# Fitting a nanobody to L-rhamnose 1-epimerase

The starting design was a 122-residue nanobody modelled against a bacterial L-rhamnose 1-epimerase. All structures and effects on binding described here were computed predictions, not measurements.

Target sequence: MANIQRFGSVSKVKPEKLEYYKKLHANPWPQINSMIKECNIQNYSIYYNDGYLFTYFEYIGNDYEADMAKMASDPETQRWWAECIPCLNPLSDDGPWLNMERVYRLD

Starting binder sequence: QWQLVESGGGLVQAGGSLRLSCTASGFEIGDLIVGWYRQTAGNEREWVAFIFPIGIIQYADSVKGRFTISRDNAKNTVYLQMNSLKPEDTAVYYCAAYDAGYYWFGELNNYWGQGTPVTVSS

Here is the predicted structure of the unmutated complex.
Amino acid sequence: MANIQRFGSVSKVKPEKLEYYKKLHANPWPQINSMIKECNIQNYSIYYNDGYLFTYFEYIGNDYEADMAKMASDPETQRWWAECIPCLNPLSDDGPWLNMERVYRLD
Amino acid sequence: QWQLVESGGGLVQAGGSLRLSCTASGFEIGDLIVGWYRQTAGNEREWVAFIFPIGIIQYADSVKGRFTISRDNAKNTVYLQMNSLKPEDTAVYYCAAYDAGYYWFGELNNYWGQGTPVTVSS
Repeated sequence: MANIQRFGSVSKVKPEKLEYYKKLHANPWPQINSMIKECNIQNYSIYYNDGYLFTYFEYIGNDYEADMAKMASDPETQRWWAECIPCLNPLSDDGPWLNMERVYRLD
Repeated sequence: QWQLVESGGGLVQAGGSLRLSCTASGFEIGDLIVGWYRQTAGNEREWVAFIFPIGIIQYADSVKGRFTISRDNAKNTVYLQMNSLKPEDTAVYYCAAYDAGYYWFGELNNYWGQGTPVTVSS
């Protein structure tokens, strides 16, 4: 049985950047989706309501630190993050996304 | 063991300039995303500028054209050159360095400096 790590997180989007944020994610750069999959992330989705952005994704790899380091060293991924960061209004100083406590899961 | 130290803050008249420095010890600053933040009394910290390992730079709209971020890997230091300073730039300025992979998909505490106060008098 594969060990799946599941992440739910929240941020806010700046009102004046919402349309640009949606545009970026409607047609992501081709290498972005490929890199995320290569780093063993699956079922990655982002939801918007009333200024908030909510994400869910699963990690199915064996070495989270190594996969995240691989993603971070990719130049196209860095360019993508540089476009996304100015759109966000994060809820904490620890990063653009605040991880949430999971309080329920059904198989 | 792993530290960031800011310096270069002070009192300056409007229209003046300051250069902030953020020096790392215990790790290579060029391998991380490095950002400058500022905080005014009673408010949350606001993002000012970022520099990425590959050299991509982003600025907050409020400082574009006036502030310049740069990096000297030999000195393990990131700079924020602040020109045409305004009274509204008055804040405590913080440097932070992020492990890029954990920055986007993690909650790892990154490295923060102690802050360096900047006061711009009118």

Residues are numbered sequentially along each chain, not by an antibody scheme. The binder's CDR2 lay along the target's helical stretch from P75 to P86, presenting F50, F52, P53, I54, I56 and Q58. In CDR3, W104 sat among the target's W81, C84, I85, L88, P96 and W97, while F105 occupied a hydrophobic patch formed by the target's I41, Y44, F57, M68 and M71. Framework residue R45 made a salt bridge with the target's D93.

Each design was made from, and compared with, the best one so far, called the incumbent.

## F to S at position 52, G to E at 101, E to A at 107

The binder's F52 rested on the target's Q78, W81 and A82. G101 grazed the target's M68, A72 and W81, and E107 met its N99. Set against the incumbent, the triple mutant was predicted to bind far less well.

No reliable pose emerged. Losing the aromatic ring at the helix was a plausible cause, but its effect could not be separated from the other mutations.

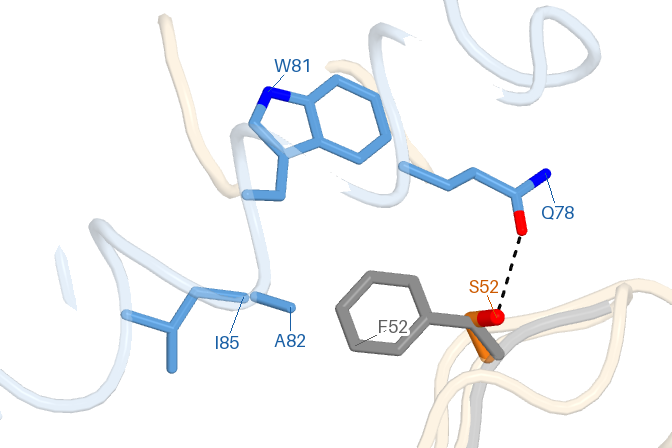
F to S at position 52, with the old side chain gray, the new one orange, and target residues Q78, W81, A82 and I85 blue. Here and below, any dashes link polar atoms that lie close in one sampled model; some don't hold up in repeat predictions, and the text doesn't count them.

## I to N at position 54

In CDR2, I54 covered the target's P75, Q78 and R79, and its backbone hydrogen-bonded to Q78. The mutation was predicted to strongly disfavor complex formation.

The binder could no longer be placed with confidence. Asparagine is close to isoleucine in size but polar, which suggested that this part of the helix preferred a hydrocarbon partner.

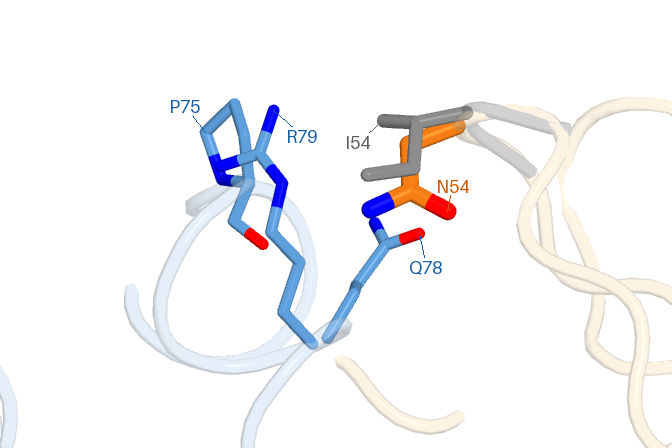
I to N at position 54 beside target P75, Q78 and R79, with the variant laid onto the earlier design's pose.

## I to N at position 54, E to L at 107

This design combined the replacement of I54, on the target's helix, with that of E107, beside the target's N99. Together the mutations were expected to make binding much weaker.

The pose was again uncertain. Leucine at 107 evidently did not compensate for asparagine at 54, and the starting design remained the incumbent.

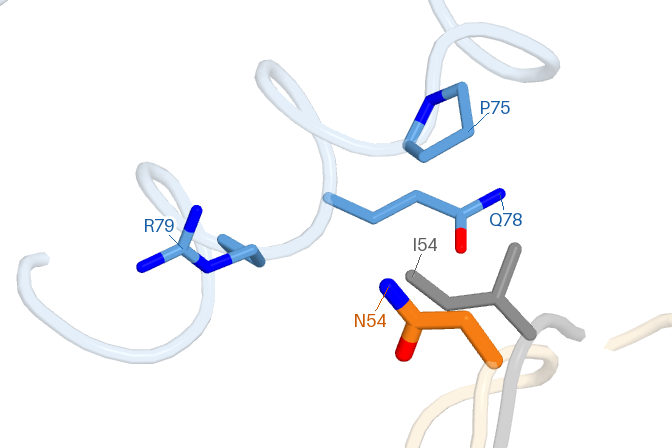
I to N at position 54, with target P75, Q78 and R79.

## I to T at position 56, A to L at 100, G to R at 101

The binder's I56 lay against the target's Q78 and R79. In CDR3, A100 touched only the target's A72, and G101 made glancing contacts nearby. The mutations seemed to enhance predicted affinity, and all three were carried forward.

L100 spanned the target's A72, Q78 and W81, R101 met its A69, and T56 only brushed the helix. The binder's Q58 and Y103 gained hydrogen bonds to the target's E83 and W97, respectively. CDR3 also rearranged: W104 left the target's W81 and C84 for the patch that F105 had held, and F105 moved to the target's F7, F57 and N99. Leucine may have filled space that alanine left empty, though no single mutation could be credited.

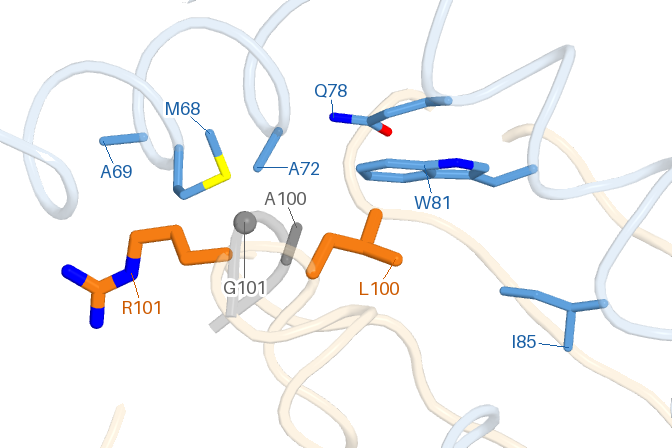
A to L at position 100 and G to R at 101, with target M68, A69, A72, Q78 and W81.

## F to I at position 50, F to L at 52, L to T at 100

The binder's F50 leaned on the target's I85, while F52 and L100 both reached the target's Q78 and W81. The variant's modelled binding was far inferior to the incumbent's.

I50 still met the target's I85, but L52 lost its contact with W81 and T100 its contact with Q78. Hydrogen bonds to the target's A82 and W97 also disappeared. Collectively, the smaller side chains probably covered the helix less completely.

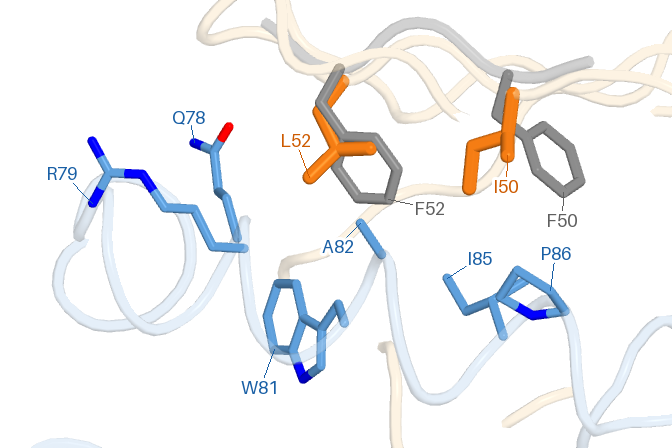
F to L at position 52 and F to I at 50, with target Q78, W81, A82 and I85.

## W to L at position 104, L to G at 108

The binder's W104 now sat among the target's I41, Y44, F57, M68, M71 and W97, hydrogen-bonding to Y44. L108 had no stable partner on the target. The pair of mutations was predicted to favor complex formation, and this design became the incumbent.

L104 kept to the target's Y44, F57 and M71, and G108 skimmed its D94. The backbone of the binder's G106 gained a hydrogen bond to the target's N99, although bonds to its W97 and D94 were lost. A compact leucine or a flexible glycine may have let the loop settle more comfortably.

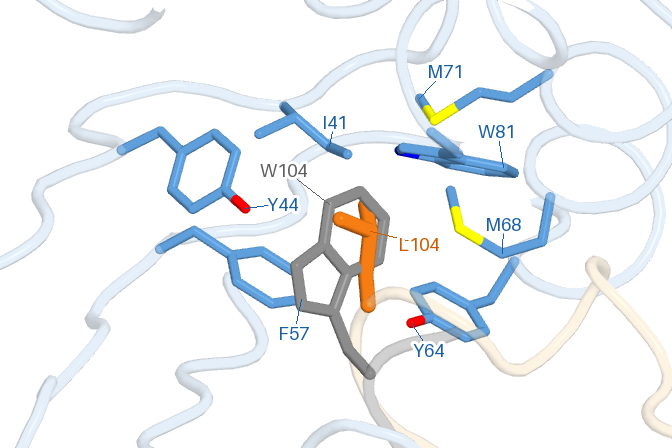
W to L at position 104, with target I41, Y44, F57, M68 and M71.

## Q to K at position 58

The binder's Q58 touched the target's A82 and P86 and hydrogen-bonded to the A82 backbone. Adding lysine was expected to make binding about the same, so the incumbent stayed.

K58 remained against A82 and formed a salt bridge with the target's E83, but gave up the hydrogen bond. One polar interaction apparently paid for the other.

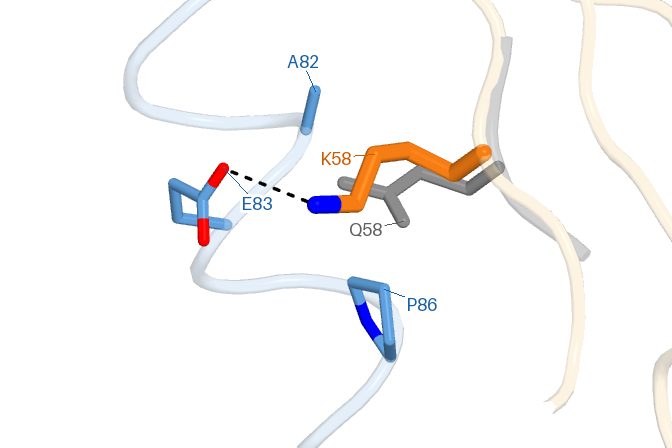
Q to K at position 58, with target A82, E83 and P86.

## F to V at position 105

The binder's F105 lay on the target's strand residues F7 and F57 and on its loop residue N99. Valine seemed to leave predicted affinity intact and was not retained.

V105 reached the same partners, while the backbone hydrogen bond from the binder's G106 switched from the target's N99 to its W97. An aromatic ring thus appeared dispensable here.

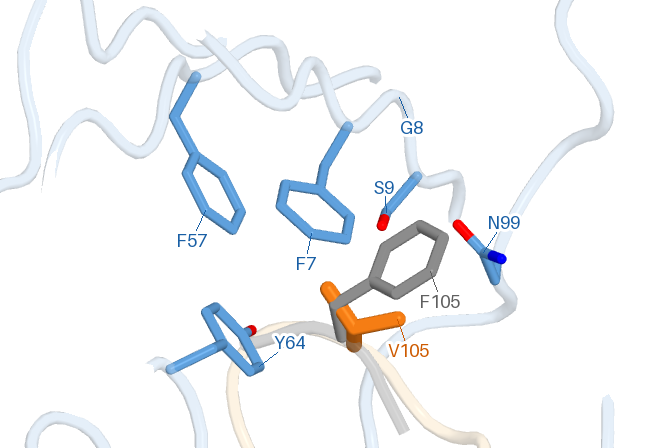
F to V at position 105, with target F7, F57 and N99.

## F to R at position 105

The same phenylalanine, still against the target's F7, F57 and N99, was next changed to arginine. Compared with the incumbent, this design had superior computed binding and took its place.

R105 preserved those contacts and added the target's Y64. Arginine's long aliphatic stem can pack against aromatic rings, and its charged tip can interact favorably with their faces. Either property might have contributed.

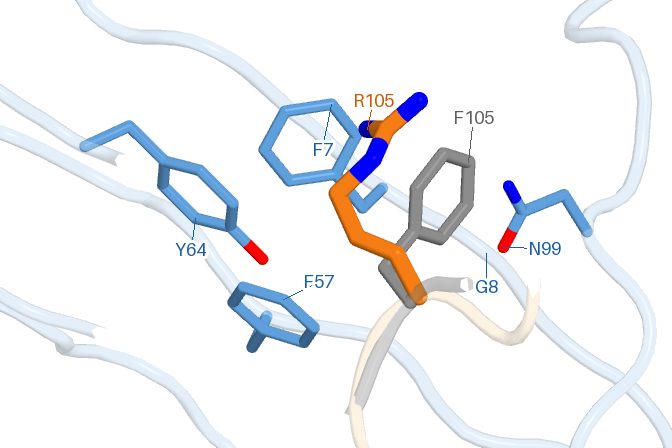
F to R at position 105, with target F7, F57, Y64 and N99.

## P to L at position 53, Y to W at 98

The binder's P53 touched the target's Q78, and Y98 rested on the target's P96. In the prediction, these mutations strongly disfavored complex formation.

L53 scarcely reached Q78, whereas W98 contacted the target's G95 and P96. These modest changes did not explain so large a loss. Proline may have held CDR2 in shape, but the tryptophan could also have been responsible.

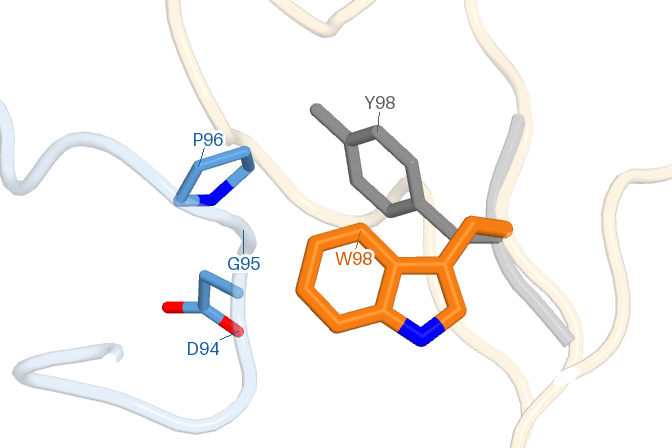
Y to W at position 98, with target D94, G95 and P96.

## F to V at position 50, L to Y at 100

The binder's F50 covered the target's I85, and L100 bridged the target's A72, Q78 and W81. The two mutations were expected to make binding much weaker.

V50 had no lasting contact and Y100 retained only W81, although the binder's R101 picked up the target's M68. Valine was probably too short to reach the helix, and the rigid tyrosine ring may have fitted poorly in leucine's place.

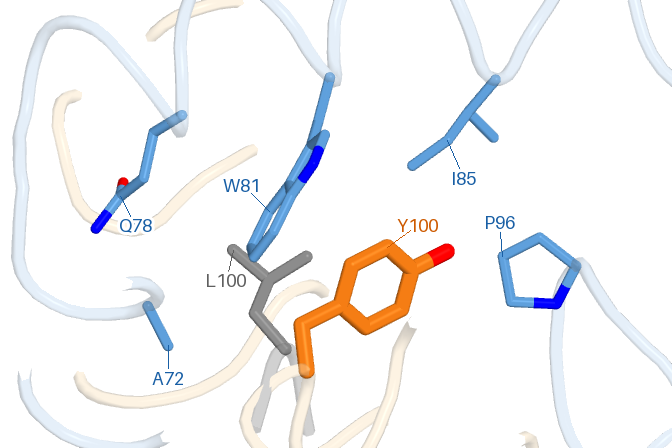
L to Y at position 100, with target A72, Q78 and W81.

## L to G at position 104

The binder's L104 sat against the target's Y44, F57 and M71. Removing its side chain seemed to diminish predicted affinity sharply.

G104 made only fleeting contacts. CDR3 found new ones at the target's Y64 and E65, while the binder's F52 and L100 lost part of their hold on the helix. Because one mutation produced all this, leucine likely anchored the loop and helped position the wider interface.

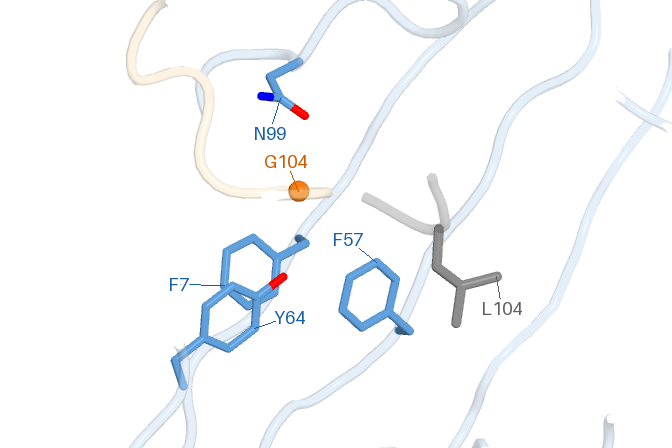
L to G at position 104 near target F7, F57, Y64 and N99, with the old binder laid onto the new pose.

## Y to R at position 98, N to A at 110

Both binder residues faced an acidic target loop. Y98 lay on its P96, while N110 touched its D93 and D94 and hydrogen-bonded to the D93 backbone. The variant's predicted binding was superior to the incumbent's, and both mutations were kept.

R98 hovered at the edge of the target's D93, D94 and G95, and A110 stayed against D94. Elsewhere, the binder's F50 gained the target's P86. Positive charge near the aspartates may have helped, but no salt bridge from R98 appeared, and the contacts left the cause open.

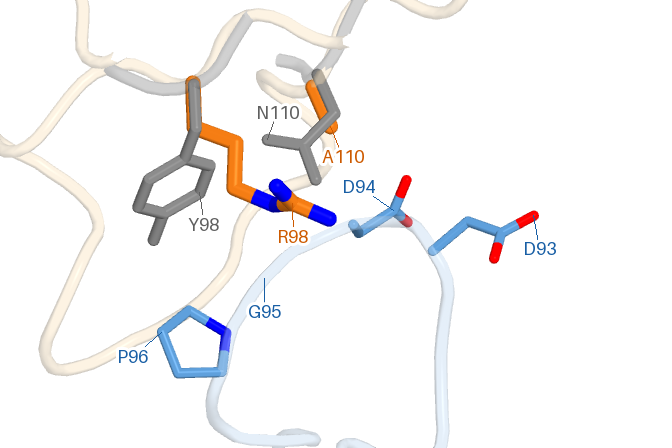
N to A at position 110 and Y to R at 98, with target D93, D94, G95 and P96.

## R to S at position 105

In the new incumbent, R105 contacted the target's F7, F57 and N99. Serine was predicted to disfavor complex formation.

S105 kept F7 and made a backbone hydrogen bond to N99, but no longer reached F57. Phenylalanine, valine and arginine had all touched that ring, suggesting that serine offered too little packing surface.

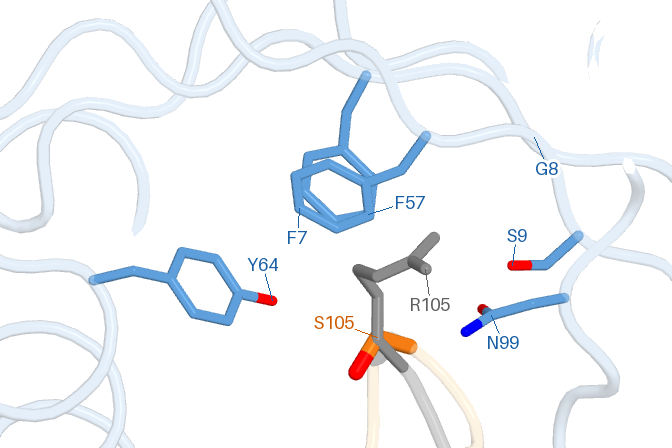
R to S at position 105, with target F7, F57 and N99.

## I to N at position 54, E to L at 107, on a later incumbent

The binder's I54 still covered the target's P75, Q78 and R79, while E107 now only grazed the target's N99. The pair of mutations was expected to make binding weaker.

This time a pose could be read. N54 hydrogen-bonded to the P75 backbone and kept its hold on Q78, but lost the packing against P75 and R79. L107 met the target's N99, and CDR3 gained hydrogen bonds to the target's S9, W97 and N99. The new bonds apparently did not repay the lost nonpolar contact.

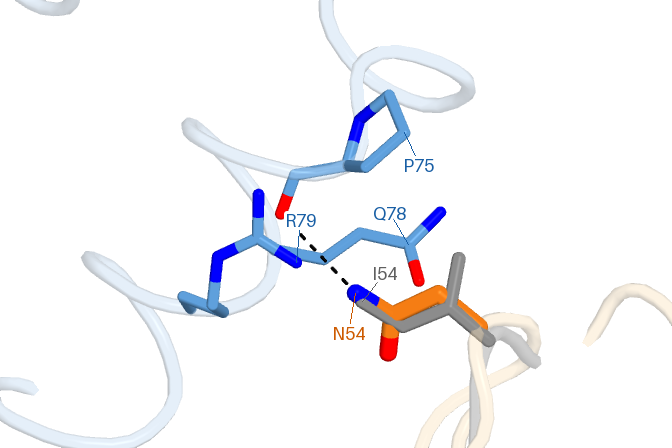
I to N at position 54, shown with target P75, Q78 and R79.

## I to N at position 54, Q to K at 58

The binder's I54 lay at the P75 end of the target's helix, and Q58 hydrogen-bonded to the target's A82 and E83 farther along. The mutations seemed to diminish modelled affinity.

N54 again traded packing for a hydrogen bond, and K58 again paired with E83. The binder's F50 lost the target's P86, and R105 lost the target's F57. Since lysine alone had been neutral earlier, asparagine was the likelier cause.

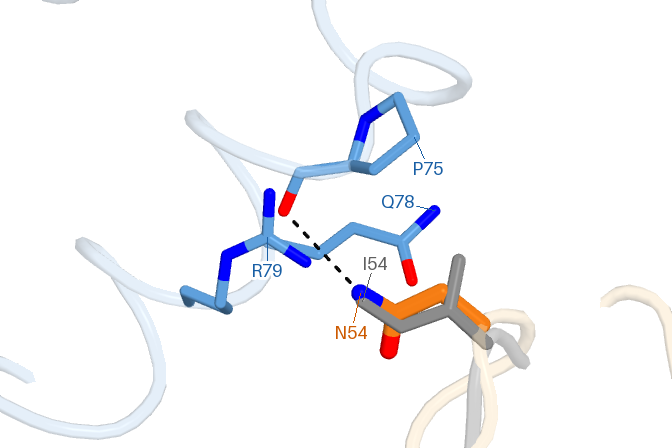
I to N at position 54, alongside target P75, Q78 and R79.

## T to F at position 56, A to Y at 110

The binder's T56 lightly touched the target's R79 and A82, and A110 sat against the target's D94. Set against the incumbent, the variant showed far inferior predicted binding.

F56 lay on the target's Q78 and R79, Y110 on its D93 and D94, and the binder's R98 reached its P96. The added contacts did not account for the loss. One or both rings may have crowded the interface.

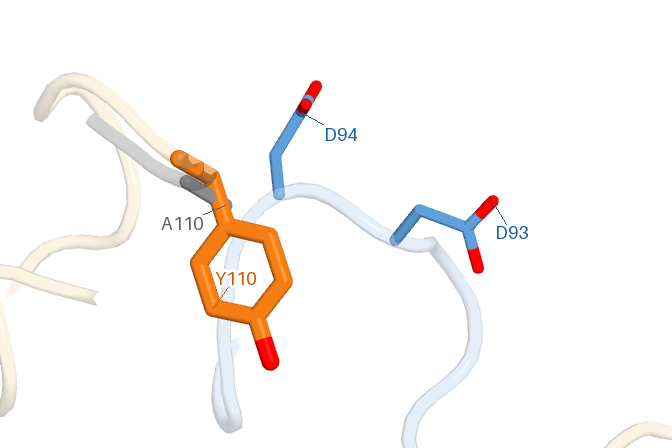
A to Y at position 110, with target D93 and D94.

## The final design

The best design was the one that introduced R98 and A110. It also carried T56, L100, R101, L104, R105 and G108. It was predicted to bind far better than the starting design, and its interface was modelled with confidence.

Final binder sequence: QWQLVESGGGLVQAGGSLRLSCTASGFEIGDLIVGWYRQTAGNEREWVAFIFPIGTIQYADSVKGRFTISRDNAKNTVYLQMNSLKPEDTAVYYCAARDLRYYLRGEGNAYWGQGTPVTVSS

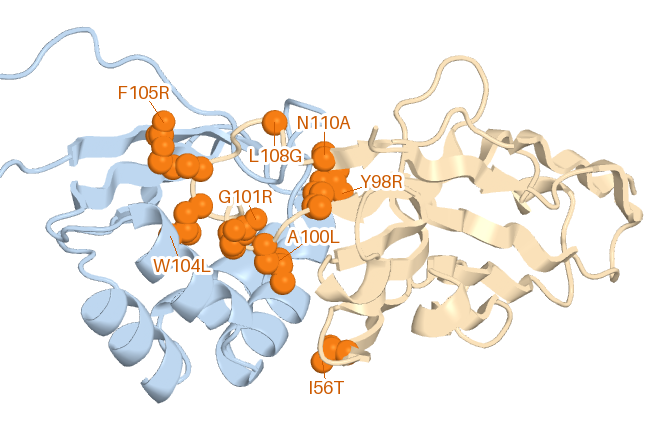
The final complex, with the target pale blue, the binder pale orange, and side chains that differ from the start as orange spheres.

## What the target asked of a binder

The predictions favored broad nonpolar cover of the target's helical stretch from P75 to P86, supplied by phenylalanines at binder positions 50 and 52, proline at 53, isoleucine at 54 and leucine at 100. Of these, only position 54 was mutated alone. Position 58 accepted either glutamine or lysine as a polar partner for the target's E83.

At the patch around the target's F57, they favored leucine at binder position 104 and arginine at 105. Near the target's D93 and D94, the preferred combination was arginine at 98 with alanine at 110, alongside the salt bridge from framework R45.

The clearest things to avoid were asparagine at 54, glycine at 104 and serine at 105. In combination with other mutations, the predictions also went against smaller residues at 50 and 52, threonine or tyrosine at 100, leucine at 53 with tryptophan at 98, and aromatic rings at both 56 and 110. Overall, they favored side chains that fitted the local surface over those that merely added contacts or hydrogen bonds.